Designing a nanobody against ribosomal protein L38

The binder covers a helical surface of 60S ribosomal protein L38 from Dikarya, where two stretches of the chain present a mixture of lysines, glutamates, small hydrophobic side chains and neutral polar groups. Every structure and outcome here is a computer prediction, untested by experiment.

The target sequence is: MPKEIRDIKEFIQIATRKDAKSARVKKTPPKVAGGKTVTKFKIRCSRYLYTLALDDAEKAEKLQQSLPPGLEVQELSASTKSKKK

The starting binder, a 125-residue nanobody, is: QVQLQESGGGLVQPGGSLRLSCAASGFTSSPVTGGWFRQAPGKEREFVAASSSLVDTINYADSVKGRFTISTDNAKNTVYLQMNSLNSGDTAVYYCAARRTYSEYLDNEEIYDYWGQGTQVTVSS

Predicted complex (target, then binder):
């Protein structure tokens, strides 16, 4: 059951919970030229799928950077590129 | 290599003002958390001010609240400390500190992974 979170601090606290299992990050490009890319974060916990949407690209990058290293993160994008390991 | 470089320290009279700068370089992405600590001779290092660019949180030590203002320029990867109404108790080496990720424990020096070399601030008549 999706639960929308609007406070970044609260969302980070959810991501650090023991029952946080995985995260998804999806970037949606703007509909019109000059619009903003919206980045949606979803965290699967035992009871809820917690969601947060950001239209600030810098804050979105910093939020992804601040997710716990043990949390599995899946990036969902039409333009996902292969990365060398 | 990651570096934090402080500048703006010096000698100032009581009641005067100084602005410290901390420029960050070598990070693959800008630190989320930045702060200032200070150490007077013979004393333990103490928290002064810190902020988080992700959650827009600012925290000050009680001894500097209302006199000091922390600010950031993300385009320059620089953190500033504006120090007004200085007194002799503010004489110390001031250190810039940074953490790549968010932490709610802004006043705890243990969360900071990167430190500058320090800049001397001396308040004397």
């Amino acid at each position: 059951m999706p639960k929308e979170i609007r406070d970044i601090k609260e969302f980070i606290q959810i991501a650090t919970r023991k029952d946080a299992k995985s995260a998804r990050v999806k970037k949606t490009p703007p509909k019109v030229a000059g619009g903003k890319t919206v980045t949606k974060f979803k965290i699967r916990c035992s009871r809820y799928l917690y969601t947060l949407a950001l239209d600030d690209a810098e804050k979105a990058e910093k939020l992804q950077q601040s997710l716990p290293p043990g949390l599995e993160v899946q990036e969902l994008s039409a333009s996902t590129k292969s990365k060398k390991k | 290599q990651v570096q934090l470089q402080e500048s703006g320290g010096g000698l100032v009279q009581p009641g005067g003002s100084l602005r410290l700068s901390c420029a960050a370089s070598g990070f693959t992405s800008s630190p989320v958390t930045g702060g200032w600590f200070r150490q007077a001779p013979g004393k333990e290092r103490e928290f002064v001010a810190a902020s988080s660019s992700l959650v827009d949180t600012i925290n000050y030590a009680d001894s500097v609240k209302g006199r000091f203002t922390i600010s950031t320029d993300n385009a320059k990867n620089t953190v500033y400390l504006q120090m007004n109404s200085l007194n002799s108790g503010d004489t110390a080496v001031y250190y810039c500190a940074a953490r790549r990720t968010y932490s709610e424990y802004l006043d705890n020096e243990e969360i900071y992974d990167y430190w500058g070399q320090g800049t001397q601030v001396t308040v004397s008549s």

Residues are numbered sequentially along each chain, without an antibody numbering scheme. The site comprises target I8, K9, I12 and Q13 on one stretch, and E58, K59, E61, K62, L63, Q65 and S66 on the other. All substitutions are in the binder, and each variant is built on and compared with the incumbent, the best design so far.

Binder Y102, in CDR3, rests against target I12 and hydrogen-bonds through its backbone to S66. Would the binder be expected to bind better or worse after Y102→R? Far worse, and the model can no longer place it with confidence. Arginine probably makes a poor substitute for a ring beside hydrophobic I12, and it brings positive charge near target K9.

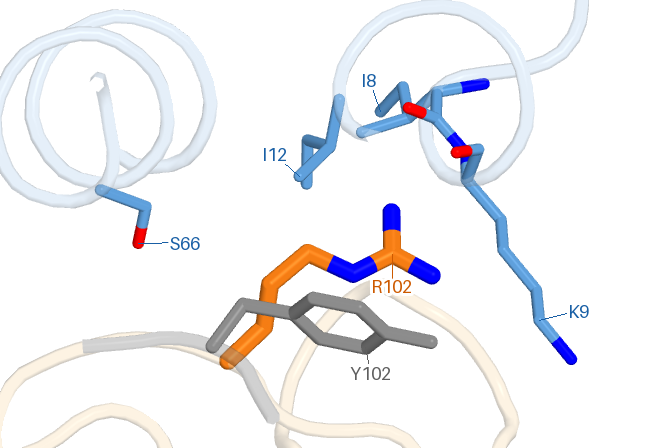
Y102→R overlaid on the incumbent's pose near target I8, K9, I12 and S66, with the old side chain gray, the new one orange and target residues blue. Throughout, dashed lines are the polar contacts of just the one model drawn; the description keeps to bonds found in a majority of the models.

In CDR1, S29 hydrogen-bonds to target Q65 and V32 lies against K62. Do S29→G and V32→R give the target a stronger predicted partner? No, a much weaker one, with no dependable pose. Glycine gives up a hydroxyl and arginine sets like charge beside a lysine, so either could be responsible.

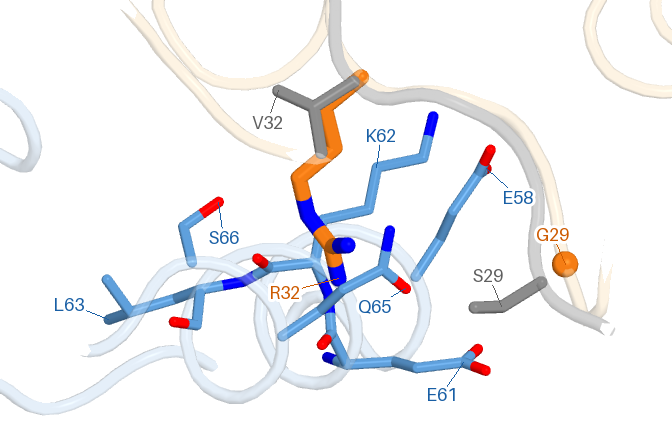
V32→R and S29→G overlaid on the incumbent's pose, with target E61, K62 and Q65.

Binder L54, in CDR2, nestles among target I8, I12, K59, K62 and L63. What does L54→F, together with S29→N at the Q65 hydrogen bond, do to predicted affinity? It reduces it sharply and leaves the docking uncertain. A rigid ring may not fit where leucine does, though the asparagine cannot be excluded.

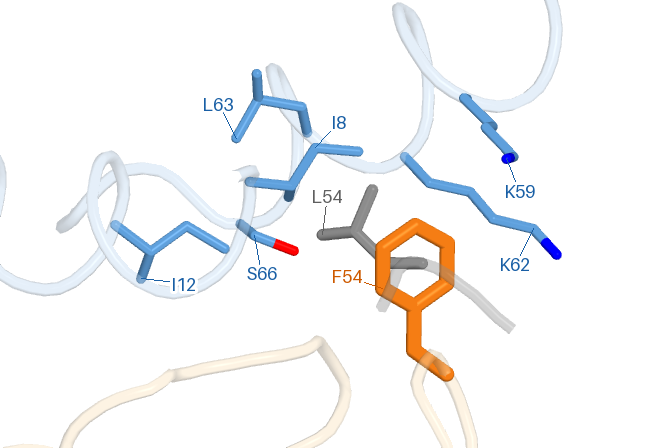
L54→F among target I8, I12, K59, K62 and L63.

Binder D56 forms a salt bridge with target K59, while V32 leans on K62. Do V32→F and D56→G improve modelled binding, or are they a liability? They are a serious liability, and no reliable complex emerges. The pair plausibly crowds one lysine while depriving the other of its opposite charge.

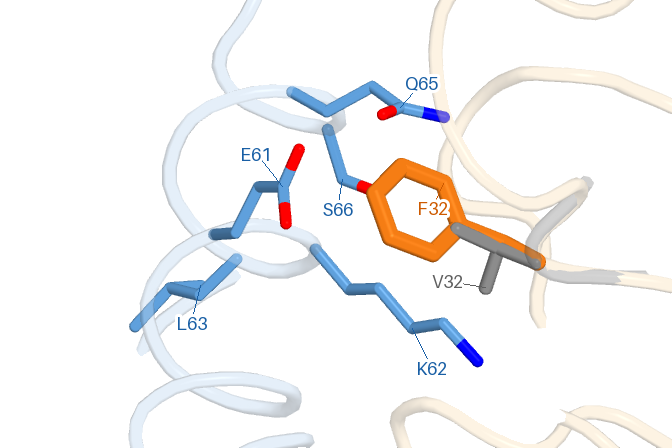
V32→F overlaid on the incumbent's pose, with target E61, K62, Q65 and S66.

Suppose someone claims that L54→M, R100→K and Y102→V would impair recognition. These alter the leucine beside target I8 and L63, an arginine whose backbone bonds to Q65, and the ring on I12. Is the claim true? By prediction it is, and severely, with the binder's position unresolved. Flexible methionine and short valine may both weaken hydrophobic contact, but the three effects cannot be separated.

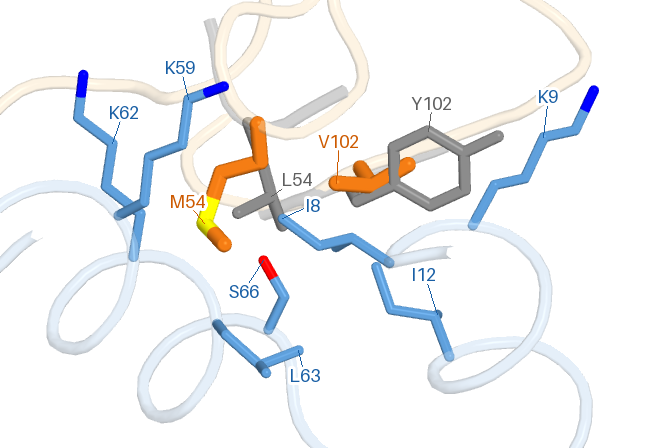
L54→M and Y102→V overlaid on the incumbent's pose, with target I8, I12, L63 and S66.

In CDR1, P31 only grazes target K62, and T33 has no consistent contact. Is the variant with P31→I and T33→I predicted to improve on the incumbent? Yes, and it becomes the new incumbent. I31 still only grazes K62, and I33 has no steady partner. Binder S30 now lies against K62, while S53 loses its packing there but keeps its hydrogen bond. The gain may come indirectly, from a change in how the loop sits.

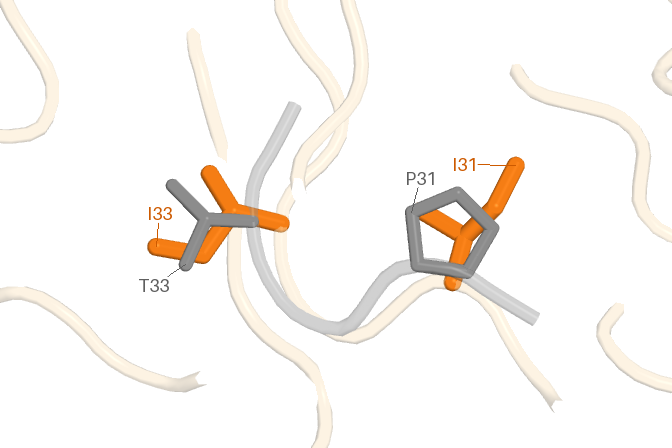
P31→I and T33→I, with no target residue close enough to be drawn.

Binder S29 now just brushes target E61 and Q65, V32 lies against K62, and S53 hydrogen-bonds to that same lysine. Should we expect better or worse binding after S29→N, V32→I and S53→G? Worse. I32 keeps the K62 contact and N29 skims Q65, but G53 merely grazes K59, and binder T101 comes away from target S66. The missing serine hydrogen bond is a likely contributor.

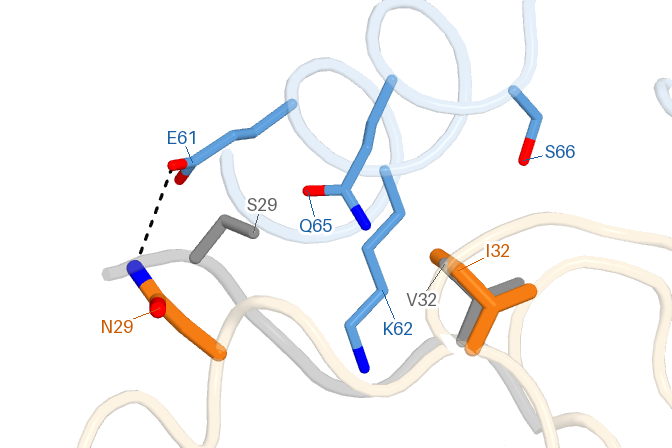
V32→I and S29→N beside target E61, K62, Q65 and S66.

In the incumbent, S53 bonds to target K62, and L54 sits among I8, K59, K62 and L63. Do S53→N and L54→I make a stronger partner in the model? No, a far weaker one, which cannot be placed reliably. Asparagine is longer than serine and isoleucine branches earlier than leucine, so similar chemistry may come in an unsuitable shape.

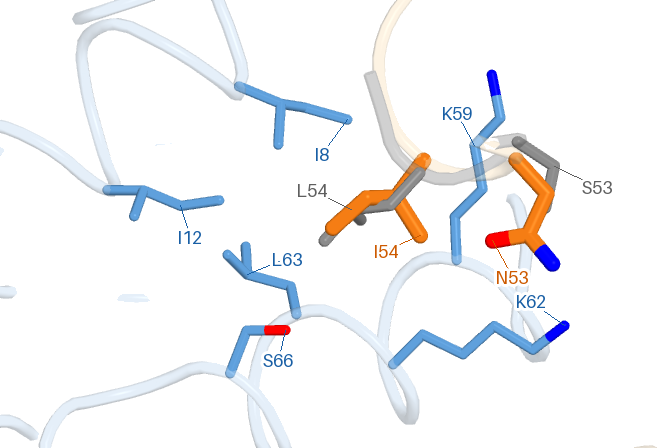
L54→I and S53→N near target I8, K59, K62 and L63.

What happens to predicted affinity with S53→W, D56→Y and T101→F, which replace the binder's partners for target K62, K59 and S66 respectively? It falls steeply, and the pose becomes doubtful. The aromatic side chains remove a hydroxyl and a charge that both served lysines, and probably add more bulk than the interface can hold.

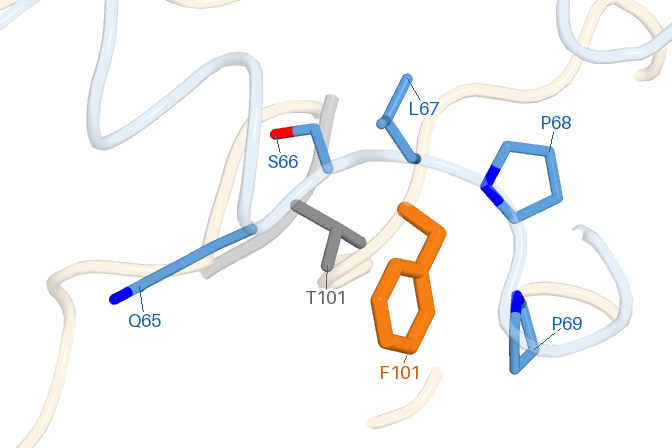
T101→F beside target Q65, S66, L67, P68 and P69.

Consider V32→P alone, replacing the valine that rests on target K62. Is it predicted to help binding, or to be a liability? It is a major liability, leaving no trustworthy pose. Proline is similar in size, but it restricts the backbone and lacks an amide hydrogen, so it may distort CDR1.

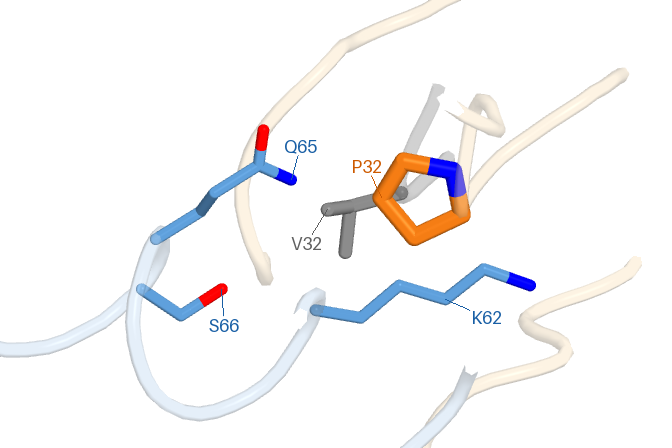
V32→P beside target K62, Q65 and S66.

Is it true that L54→Y, replacing the leucine among target I8, K59, K62 and L63, would impair recognition? True, the predicted loss is large, and the model finds no convincing placement. Since this substitution comes alone, it suggests that the recess is poorly suited to a bulky ring with a polar tip.

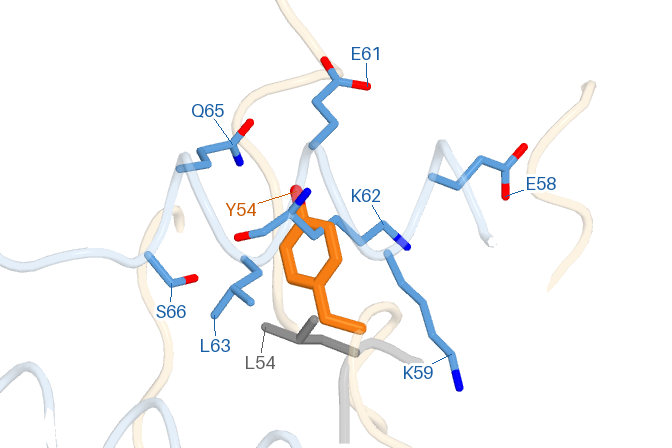
L54→Y overlaid on the incumbent's pose, with target K59, K62, L63 and S66.

Take S29→N at the faint contact with target E61 and Q65, V32→I against K62, and S53→H at the hydrogen bond to K62. Is this variant a predicted improvement? No, a step backward. I32 and H53 both lie against K62 and N29 brushes K62 and Q65, but the serine's hydrogen bond is gone, as is the packing of binder S30 on K62 and T101 on S66. Neither glycine nor histidine preserves that bond, although both variants also carry N29 and I32, which may share the blame.

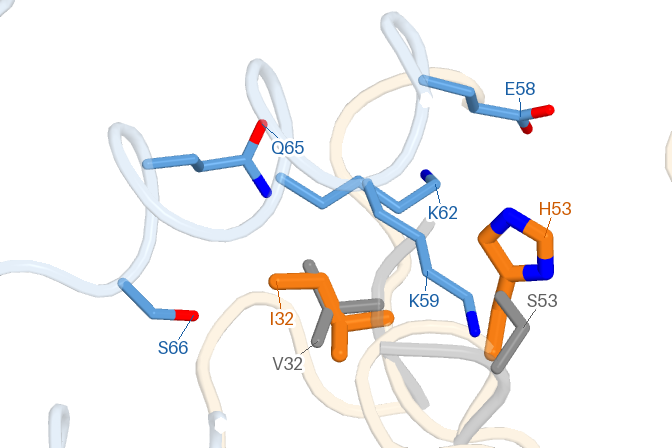
V32→I and S53→H near target E58, K59, K62 and Q65.

Binder S29 lightly touches target E61 and Q65, I31 lightly touches K62, and D56 pairs with K59. Would modelled binding be better or worse after S29→V, I31→L and D56→G? Much worse. L31 still grazes K62, but V29 and G56 have no steady contacts, and the backbone hydrogen bonds from binder S30 and R100 to Q65 disappear. Losing both the salt bridge and the hold on Q65 could account for the drop.

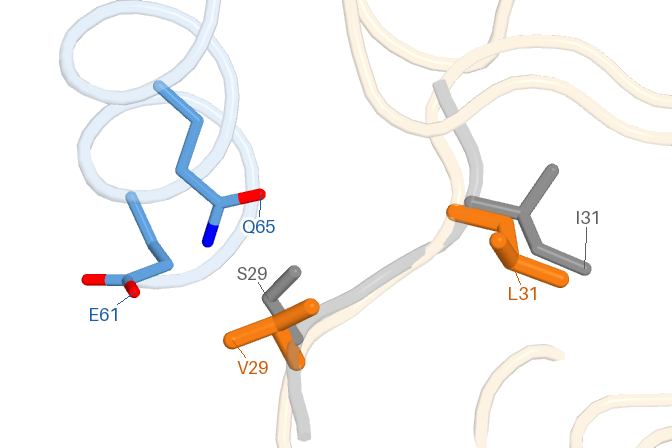
S29→V and I31→L near target E61 and Q65.

S53→R, D56→E and Y102→P change the hydrogen bond to target K62, the salt bridge to K59, and the contacts with I12 and S66. Does the target gain a stronger predicted partner? No, a much weaker one, with no settled docking. Glutamate keeps the negative charge, but arginine may repel the lysines, and proline removes the ring and constrains a backbone that bonded to S66.

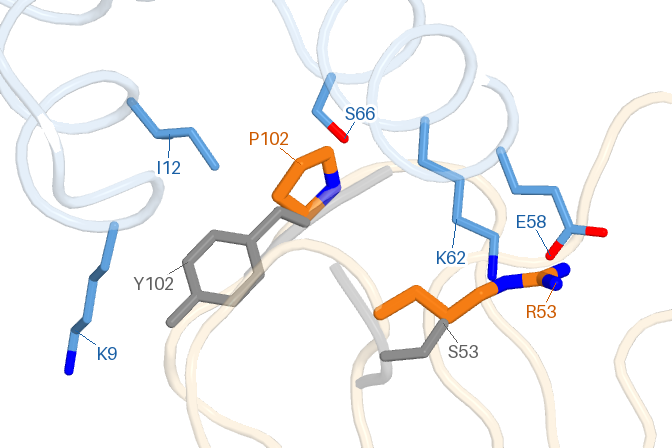
Y102→P and S53→R overlaid on the incumbent's pose, with target K9, I12, K62 and S66.

What does L54→V, shortening the side chain that meets target I8, K59, K62 and L63, do to computed affinity? It reduces it. Valine still touches K62 and L63 but no longer reaches I8 or K59. With tyrosine also losing, the likely lesson is that this recess needs filling without crowding.

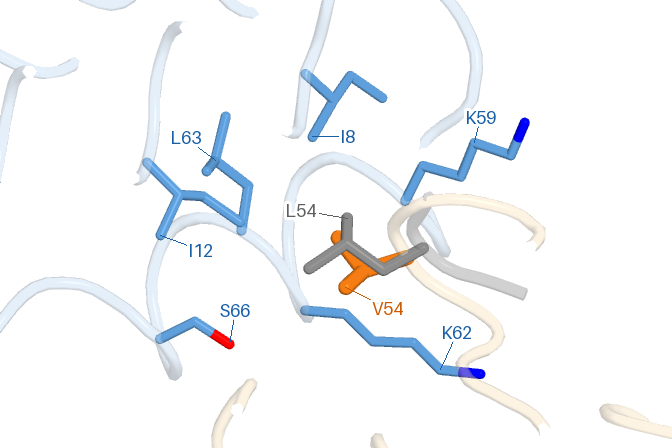
L54→V among target I8, K59, K62 and L63.

Are V32→L, L54→F and Y102→L an asset or a liability, applied to the contacts with target K62, the recess beside L63, and I12? The prediction makes them a heavy liability, and the binder's placement is unclear. All remain hydrophobic, so shape is the probable difficulty, though no single substitution can be blamed.

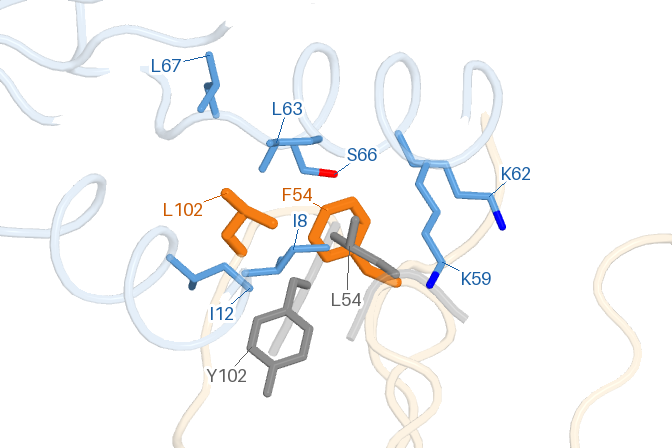
L54→F and Y102→L near target I8, I12, K62, L63 and S66.

Binder R100 hydrogen-bonds to target Q65 through its backbone. Is it true that R100→L would impair recognition? Not true; predicted recognition improves, and this variant becomes the incumbent. L100 keeps the same backbone bond, so the contacts do not explain the gain. Removing a positive charge may help against a lysine-rich target.

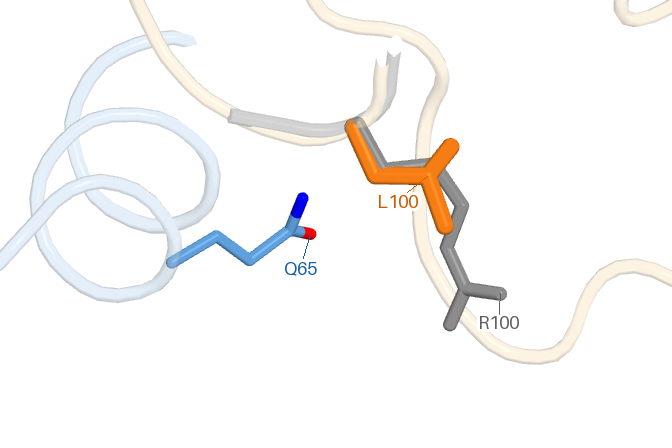
R100→L beside target Q65.

Binder S29 only skims target Q65, while S52 and S103 have no regular target contact. Is the variant with S29→L, S52→N and S103→A predicted to be an improvement? Yes, and it takes over as incumbent. L29 now lies against Q65, whereas N52 and A103 still have no steady partner. Leucine's longer reach is a plausible reason, but the other two may contribute by shaping their loops.

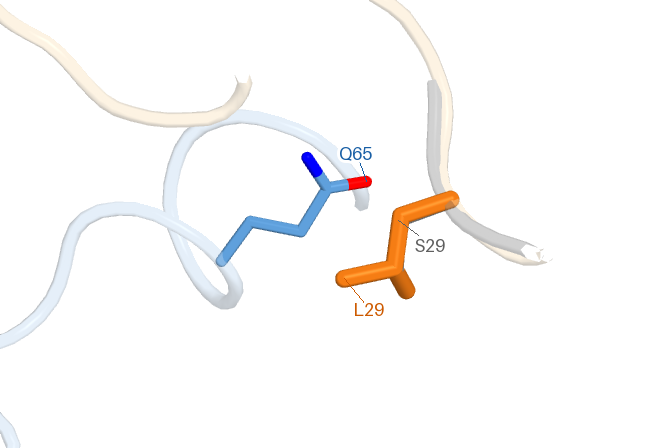
S29→L beside target Q65.

That variant is the best design overall, with a confidently modelled interface and far better predicted binding than the start. It carries S29→L, P31→I, T33→I, S52→N, R100→L and S103→A.

Its sequence is: QVQLQESGGGLVQPGGSLRLSCAASGFTLSIVIGGWFRQAPGKEREFVAASNSLVDTINYADSVKGRFTISTDNAKNTVYLQMNSLNSGDTAVYYCAARLTYAEYLDNEEIYDYWGQGTQVTVSS

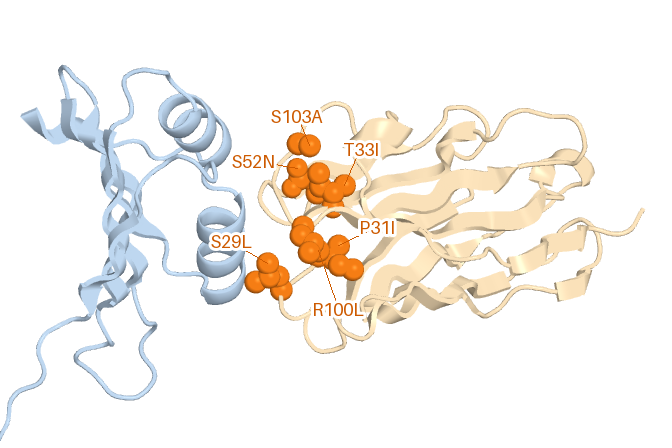
The final complex, with the target pale blue, the binder pale orange and the side chains that differ from the start as orange spheres.

What, then, does this target want? The predictions favor a leucine at binder position 54, spanning target I8, K59, K62 and L63, with V55 alongside on I8. They favor keeping Y102 against target I12, with its backbone bonded to S66 and T101 resting there too. Target K62 is a hub, met by the compact V32, by S30, and by hydrogen bonds from S53, framework N74 and the I31 backbone. N74 also bonds to target E58, and S30 to E61.

The other lysines at the site take acidic partners in the model, binder D56 for K59 and E104 for K9. Target Q65 is held by the backbones of binder residues 30 and 100, with L29 lying against it, and leucine is preferred to arginine at 100.

The predictions argue most directly against tyrosine or valine at 54, arginine at 102 and proline at 32. Less directly, since those substitutions came in groups, they discourage replacing S53 or D56 and adding bulk or positive charge beside K62. They favor preserving this closely fitted core and seeking gains around it, at side chains that do little at the interface.